# Tuning a nanobody against a STAS domain

The starting design is a nanobody that lies across a helix and a neighbouring strand of its target, a STAS domain-containing protein. All structures and binding effects described here are computed predictions, and none has been measured.

Target sequence: MALQITYSAGVYEINGMLISKNGNTLKSHIEALMECSKGIVLSLNKVLEIDGEAVKSIMSLYEKARRNDKMFYIIGMKNKKVSEKFSSLNLNDILL

Starting nanobody: QVQLQESGGGLVQAGGSLRLSCAASGYTSGIISMGWYRQAPGKEREFVAAIDNDGDTIYADSVKGRFTISRDNAKNTVYLQMNSLKPEDTAVYYCAAIVLVRGGQKPYWGQGTQVTVSS

The predicted pose of the binder on its target:
Amino acid sequence: MALQITYSAGVYEINGMLISKNGNTLKSHIEALMECSKGIVLSLNKVLEIDGEAVKSIMSLYEKARRNDKMFYIIGMKNKKVSEKFSSLNLNDILL
Amino acid sequence: QVQLQESGGGLVQAGGSLRLSCAASGYTSGIISMGWYRQAPGKEREFVAAIDNDGDTIYADSVKGRFTISRDNAKNTVYLQMNSLKPEDTAVYYCAAIVLVRGGQKPYWGQGTQVTVSS
Repeated sequence: MALQITYSAGVYEINGMLISKNGNTLKSHIEALMECSKGIVLSLNKVLEIDGEAVKSIMSLYEKARRNDKMFYIIGMKNKKVSEKFSSLNLNDILL
Repeated sequence: QVQLQESGGGLVQAGGSLRLSCAASGYTSGIISMGWYRQAPGKEREFVAAIDNDGDTIYADSVKGRFTISRDNAKNTVYLQMNSLKPEDTAVYYCAAIVLVRGGQKPYWGQGTQVTVSS
């Protein structure tokens, strides 16, 4: 299942199924964008499904951004699938 | 340590097609994904498309259905077939290779190839 990325007004919005393998690929390319910018805003509001491995990949980005003094924000509180998965991993404070 | 060389850019009329190529050389065994990005004057570099070693792809919404990323594993070369080109696609297109390194992963960039779409 292919992911799509929409970029508008400084926000990268992820569409589709965000699972294990494609989560790692997404992580890789968001890291590349982070190298070229002052920060990243990643929106998960349109993600249809998310698993724990994909959350770990996103948290790896979050931690890397912090280590490199880059701004990294994750929007997803309004997406129940996303917010429940983050909460199940005790990461609900990360979502905006 | 990884070198990337893009080719295939140029001037094309709206509605036309171009095929970009990016050949990786040097330390290519650590490559886990390759992709295309673009940067128009005065704008930030934006994601276009990516492909991993298993052939799984991610596309920017703005190019889905018009652009196709593919790769030739034997040559460490990635392609971007660009159809139905629009003036808004005008940019410098950069190839990136994501390489496993000690402690994580790192992007390596090509020098870019200009694509200009005239109306």

Numbering runs sequentially along each chain and follows no antibody scheme.

Target H29, on the helix, sits in the middle of the interface. Nanobody S33 (CDR1) and Y37 (framework) hydrogen-bond to it, while F47, A50 and I98 close around it. Toward one end of the helix, CDR2 residues D52 and D54 form salt bridges with target K21. Toward the other, nanobody Q105, P107, W109 and R45 cover the stretch from target S28 to C36. Alongside, the backbones of nanobody Y59 and D61 pair with target I5 on the strand, and nanobody I58 lies between strand and helix.

Each variant is made from the parent, the best design up to that point.

## 1. S33R+G35E

Predicted binding is far weaker with S33R+G35E. In the parent, both CDR1 positions face target H29, with S33 hydrogen-bonding to it and G35 just grazing it. The variant has no reliable placement. Two long, charged side chains probably crowd the histidine, though their effects cannot be separated.

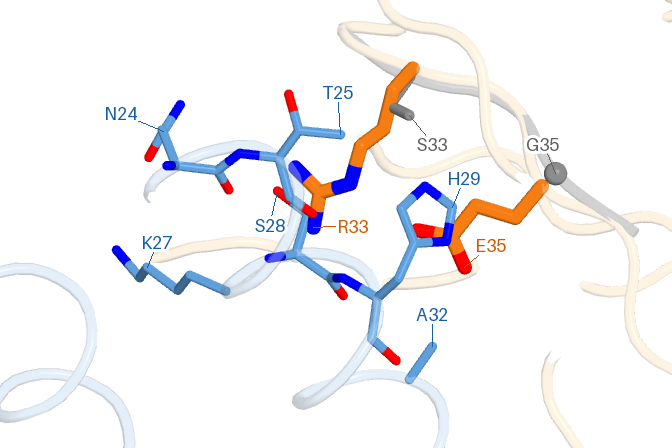
S33R+G35E laid onto the parent's pose near target T25, S28, H29 and A32, with old side chains gray, new ones orange and target residues blue. Only one of the repeated predictions is pictured each time, with dashes for its possible hydrogen bonds; some don't hold up in repeat predictions, and the text doesn't count them.

## 2. S33D+Q105R

S33D+Q105R is expected to be a much weaker binder. It puts charges in place of two neutral hydrogen-bonding groups, S33 at target H29 and Q105 at target S28 and E31. Arginine could in principle pair with E31, but the complex is too uncertain to show this or to implicate either substitution.

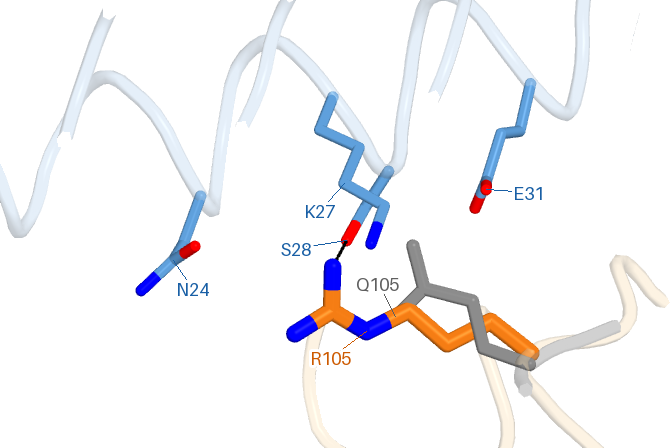
Q105R beside target N24, K27, S28 and E31.

## 3. I98M

I98M alone makes predicted binding far weaker. The CDR3 isoleucine rests against target S28 and H29, and with methionine the nanobody finds no convincing position. Both residues are hydrophobic, so the compact, branched shape of isoleucine seems to matter.

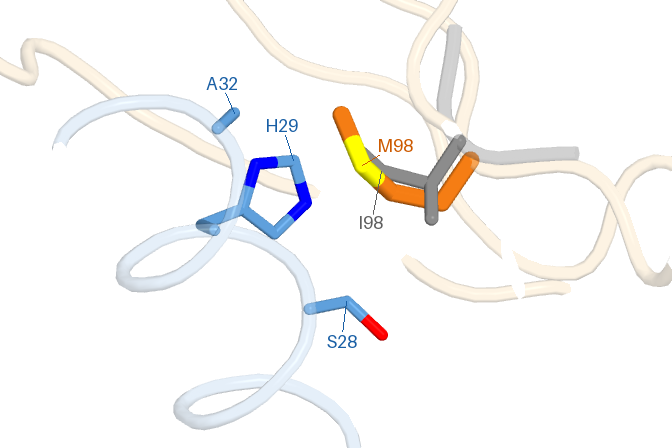
I98M next to target S28, H29 and A32.

## 4. G35Q+D54E

With G35Q+D54E, predicted binding is weaker. The parent has G35 near target H29 and D54 paired with K21, but the variant docks differently: Q35 hydrogen-bonds to the backbone of target S88, and E54 pairs with target K85. Glutamine may not fit beside H29, although the pair does not isolate that effect.

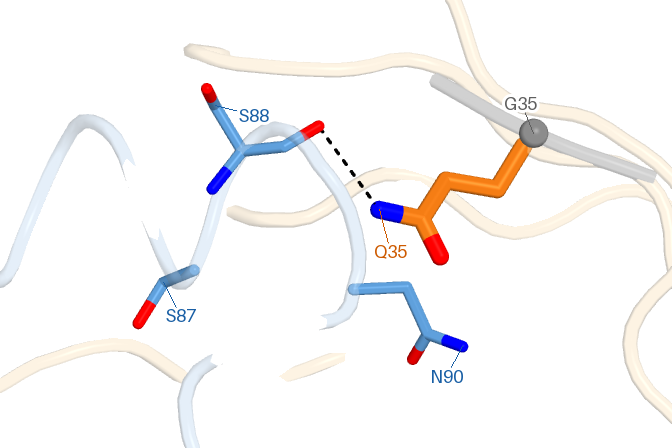
G35Q near target S87, S88 and N90, with the parent laid onto the new pose.

## 5. Q105I

Q105I gives a far weaker predicted binder. The glutamine in CDR3 hydrogen-bonds to target S28 and E31, which an isoleucine side chain cannot do, and no dependable complex emerges. This polar patch of helix appears to need a polar partner.

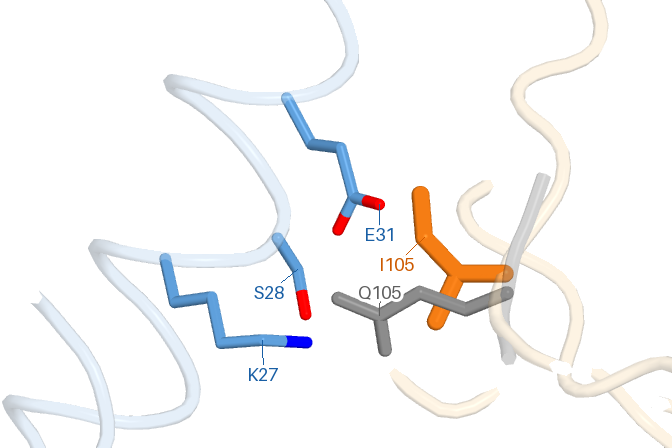
Q105I facing target K27, S28 and E31.

## 6. D52E+I98L

For D52E+I98L, modelled binding is much weaker. Parent D52 reaches target K21 and T25, and I98 lies on S28 and H29; the variant's contacts cannot be assigned. Each substitution preserves chemistry while changing length or branching, suggesting tight geometry at one or both sites.

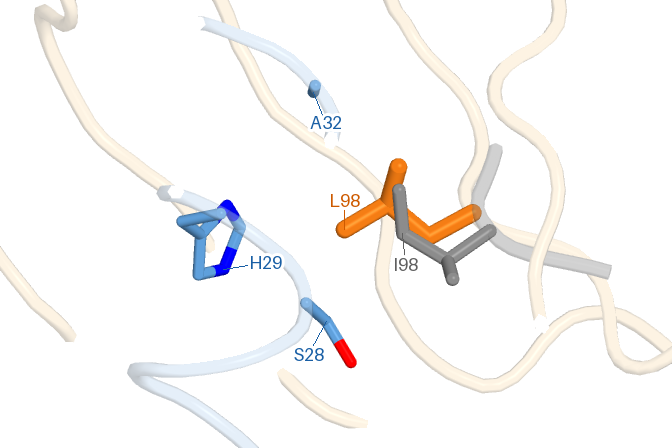
I98L beside target S28, H29 and A32.

## 7. D52N+Q105T

D52N+Q105T is expected to be a stronger binder and becomes the parent. N52 keeps the hydrogen bond to target T25 and now also nestles against it, while the salt bridges from positions 52 and 54 to target K21 disappear. T105 gives up target S28, keeps a hydrogen bond to E31 and adds a backbone hydrogen bond to target K64.

Those original salt bridges therefore look dispensable. A closer fit of small, neutral polar groups may explain the gain, but neither substitution can be credited alone.

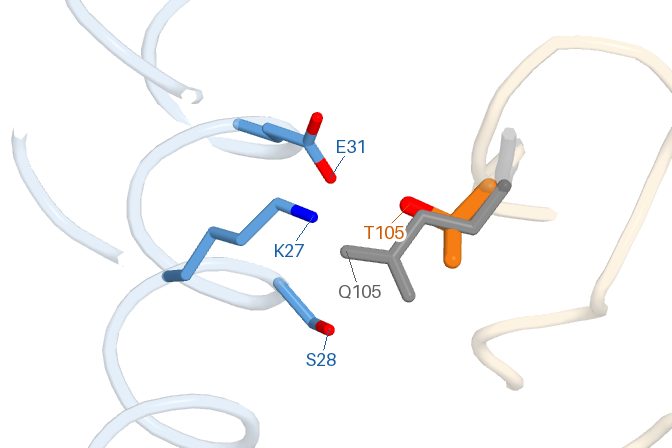
Q105T facing target K27, S28 and E31.

## 8. T57M+I58W

Predicted binding becomes far weaker with T57M+I58W. In CDR2, T57 only brushes target A2 and L3, whereas I58 fits among L3, I5, T25 and L26. The variant cannot be placed with confidence. Tryptophan is plausibly too large for that groove, though methionine may contribute.

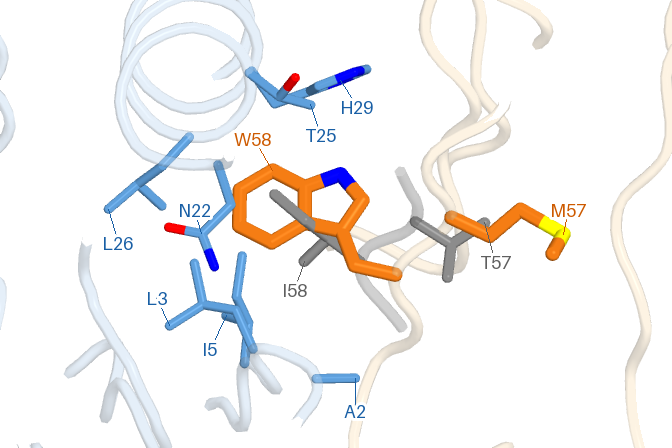
T57M+I58W near target A2, L3, I5, T25 and L26.

## 9. I98S

I98S leaves computed binding far weaker. Serine removes most of the hydrocarbon that lay against target S28 and H29, and the docking becomes uncertain. Together with I98M, this suggests that the site needs both nonpolar bulk and a particular shape.

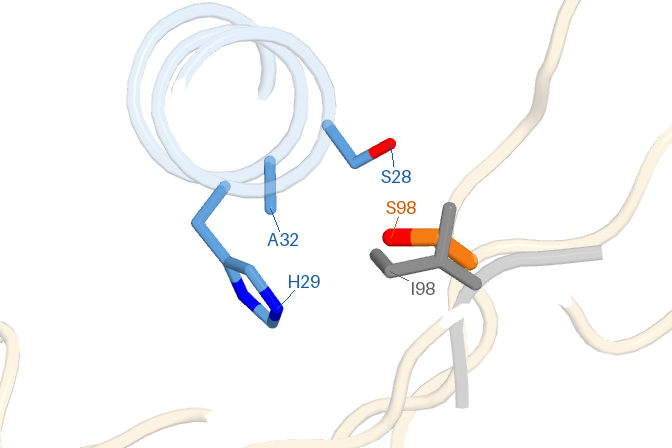
I98S next to target S28, H29 and A32.

## 10. S33V

The S33V variant is predicted to bind much more weakly. Valine lacks the hydroxyl that hydrogen-bonds to target H29, and no trustworthy arrangement is found. The missing bond, the added bulk or both could be responsible.

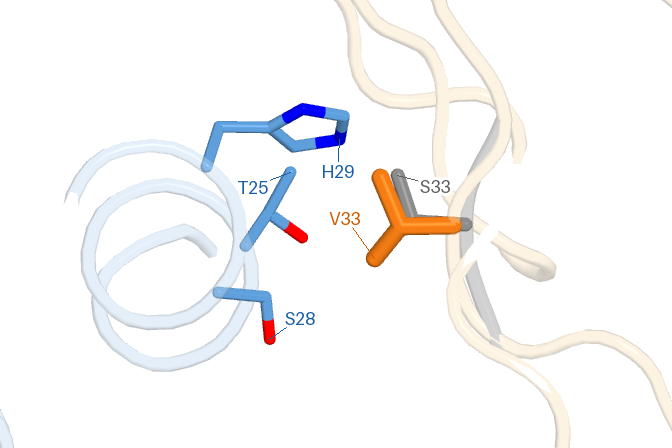
S33V laid onto the parent's pose, with target T25, S28 and H29.

## 11. I58Y+T105Y

I58Y+T105Y yields far weaker predicted binding. Aromatic rings replace both the isoleucine in the strand–helix groove and the threonine bonded to target E31 and K64. Either could be too bulky, and without a well-defined complex the cause stays open.

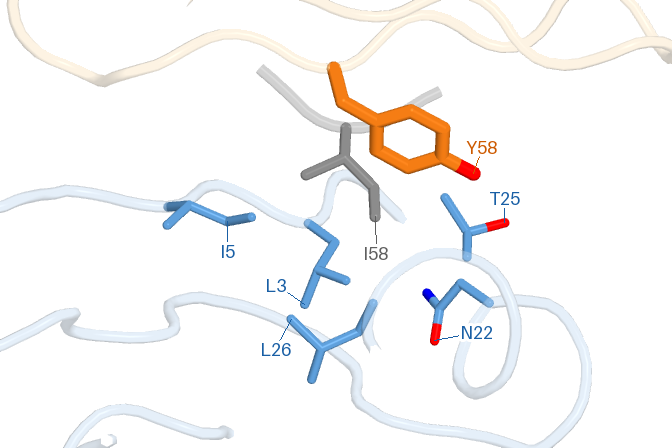
I58Y among target L3, I5, N22, T25 and L26.

## 12. D56T+P107A

D56T+P107A is expected to be a far weaker binder. In this parent, D56 of CDR2 leans on target K21 and forms a salt bridge with it; T56 touches N22 instead. In CDR3, A107 keeps proline's contact with target A32 but loses E35. Removing the proline may also loosen the loop, although the cost cannot be assigned to one site.

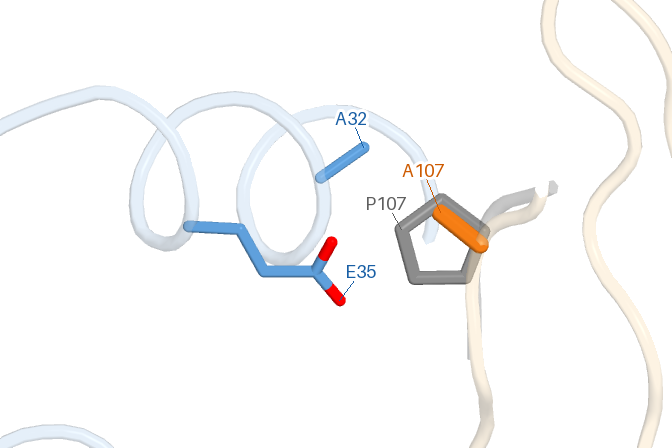
P107A against target A32 and E35.

## 13. Y59R

Predicted binding is weaker with Y59R. The parent's Y59 makes backbone hydrogen bonds to target L3 and I5, and R59 retains only the link to I5. Elsewhere, nanobody R45 gains contact with target C36, while N52 loses its packing against T25. The side chain seems to influence how well the two backbones align.

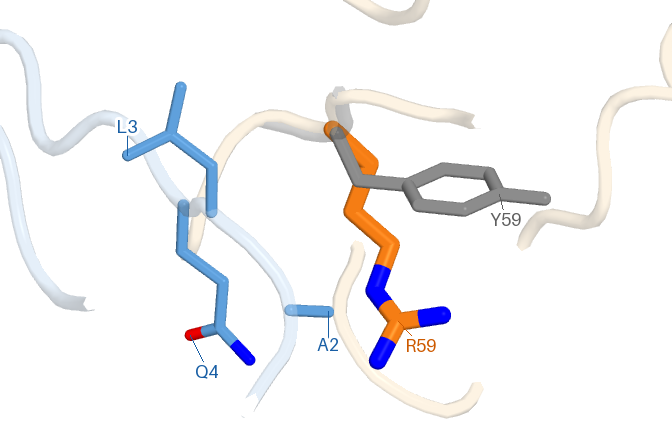
Y59R alongside target A2, L3 and Q4.

## 14. I32T+K106R

With I32T+K106R, predicted binding is stronger, and both substitutions carry forward. I32 in CDR1 only skims target S28, and T32 makes no persistent contact; neither does lysine or arginine at 106 in CDR3. The contacts do not explain this gain, though an effect on loop conformation is possible.

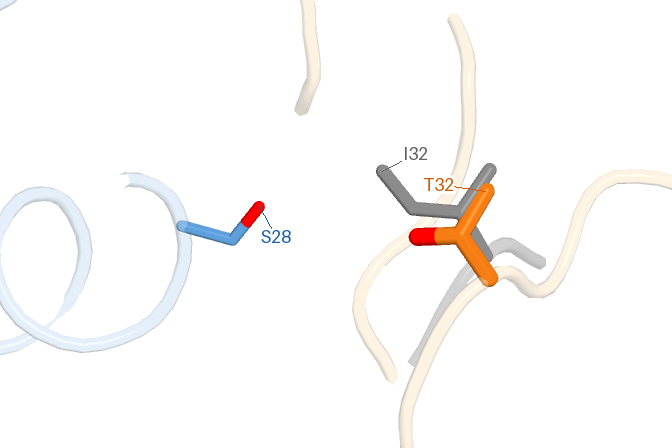
I32T near target S28.

## 15. D56G+I58L

D56G+I58L makes modelled binding much weaker. Glycine loses the contact that D56 had with target K21. L58 still touches target L3, I5 and L26 but trades T25 on the helix for Q4 on the strand. Nanobody F47 and N52 lose packing against target L33 and T25, respectively, while R45 gains C36. The pair appears to loosen the hold on much of the helix.

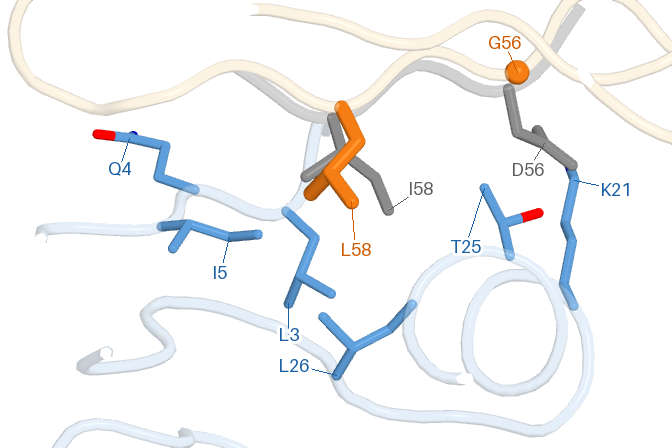
D56G+I58L with target L3, Q4, I5, K21, T25 and L26.

## 16. S33N

A far weaker binder is expected from S33N. Asparagine can form hydrogen bonds, as serine does with target H29, yet the variant settles into no clear position. Polarity alone seems insufficient, and with S33V this points to a space suited to a small hydroxyl.

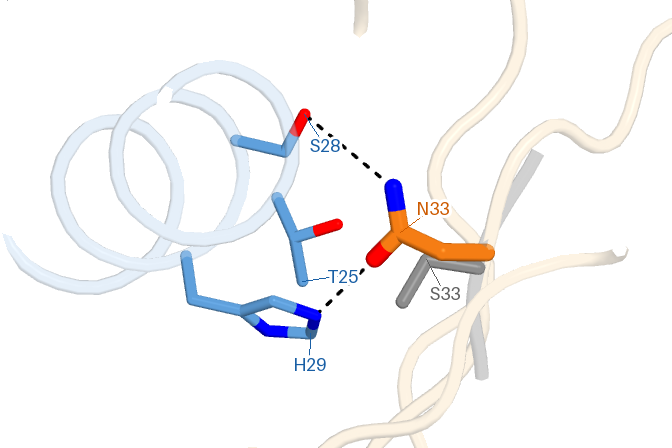
S33N beside target T25, S28 and H29.

## 17. I58H

Computed binding is far weaker for I58H. A flat, polar ring replaces the aliphatic side chain lodged among target L3, I5, T25 and L26, leaving the binding mode unresolved. This variant isolates position 58 and suggests that the largely hydrophobic groove suits isoleucine in both shape and chemistry.

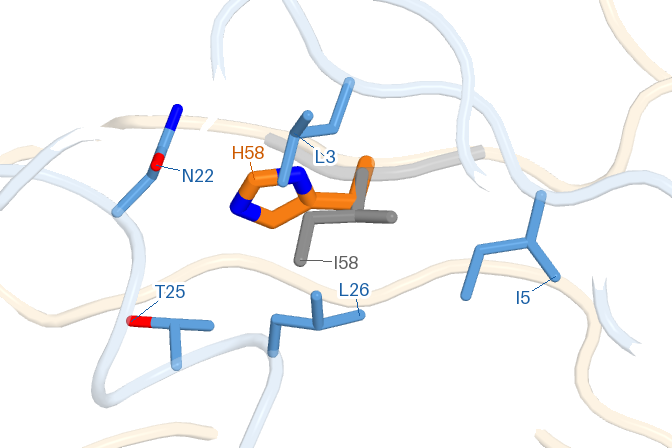
I58H laid onto the parent's pose among target L3, I5, T25 and L26.

## 18. D56V

D56V is expected to be a stronger binder and becomes the parent. D56 was touching target K21, by now without a salt bridge, and V56 rests against N22 instead. Exchanging an unpaired charge for compact nonpolar packing may be what helps. Threonine also reached N22 in variant 12, but there it came with P107A.

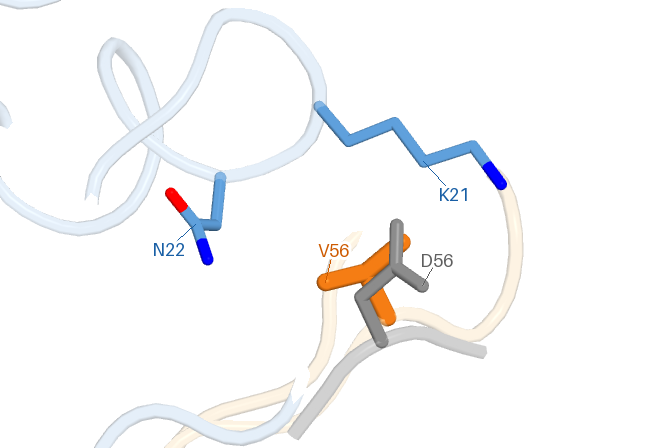
D56V beside target K21 and N22.

## 19. A50T+P107E

Predicted binding is much weaker with A50T+P107E. Parent A50 sits against target H29, and P107 against A32 and E35; the variant has no credible docking. Threonine may crowd the histidine, and glutamate may be repelled by target E31 and E35, but neither effect is tested alone.

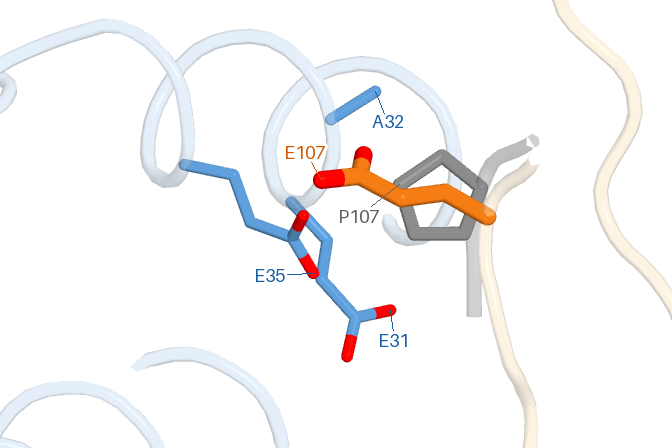
P107E laid onto the parent's pose near target E31, A32 and E35.

## The final design and what this target wants

The best design is variant 18, which carries I32T+D52N+D56V+Q105T+K106R. Its predicted binding is far stronger than that of the start, and its interface is modelled with confidence.

Final nanobody: QVQLQESGGGLVQAGGSLRLSCAASGYTSGITSMGWYRQAPGKEREFVAAINNDGVTIYADSVKGRFTISRDNAKNTVYLQMNSLKPEDTAVYYCAAIVLVRGGTRPYWGQGTQVTVSS

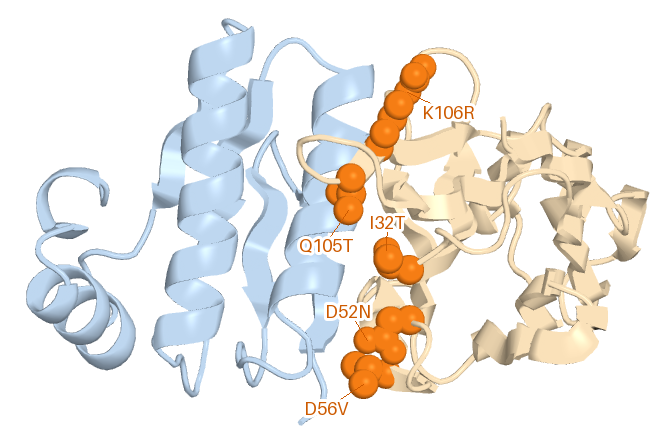
The whole final complex, with the target pale blue, the nanobody pale orange and side chains that differ from the start as orange spheres.

The predictions favor a close-fitting pocket around target H29. The nanobody builds it from a small hydroxyl at 33, aromatics at 37 and 47, small residues at 35 and 50, and isoleucine at 98. On the strand side, they favor I58 in the groove, with Y59 and D61 pairing their backbones with target I5. Single substitutions support keeping S33, I58, Y59 and I98. G35 and A50 change only in pairs, and Y37 and F47 are never varied.

Around that core, the favored design has neutral hydrogen-bonding residues, N52 for target T25 and T105 for target E31 and K64. It also has a compact nonpolar V56 against target N22, and keeps P107 and W109 over target A32, E35 and C36. The starting salt bridges to target K21 appear unnecessary.

The predictions argue against added bulk or charge around target H29, rings at nanobody position 58, a purely hydrophobic side chain at 105 and even modest reshaping at 98. Every predicted gain leaves the core residues intact and comes from changes around them.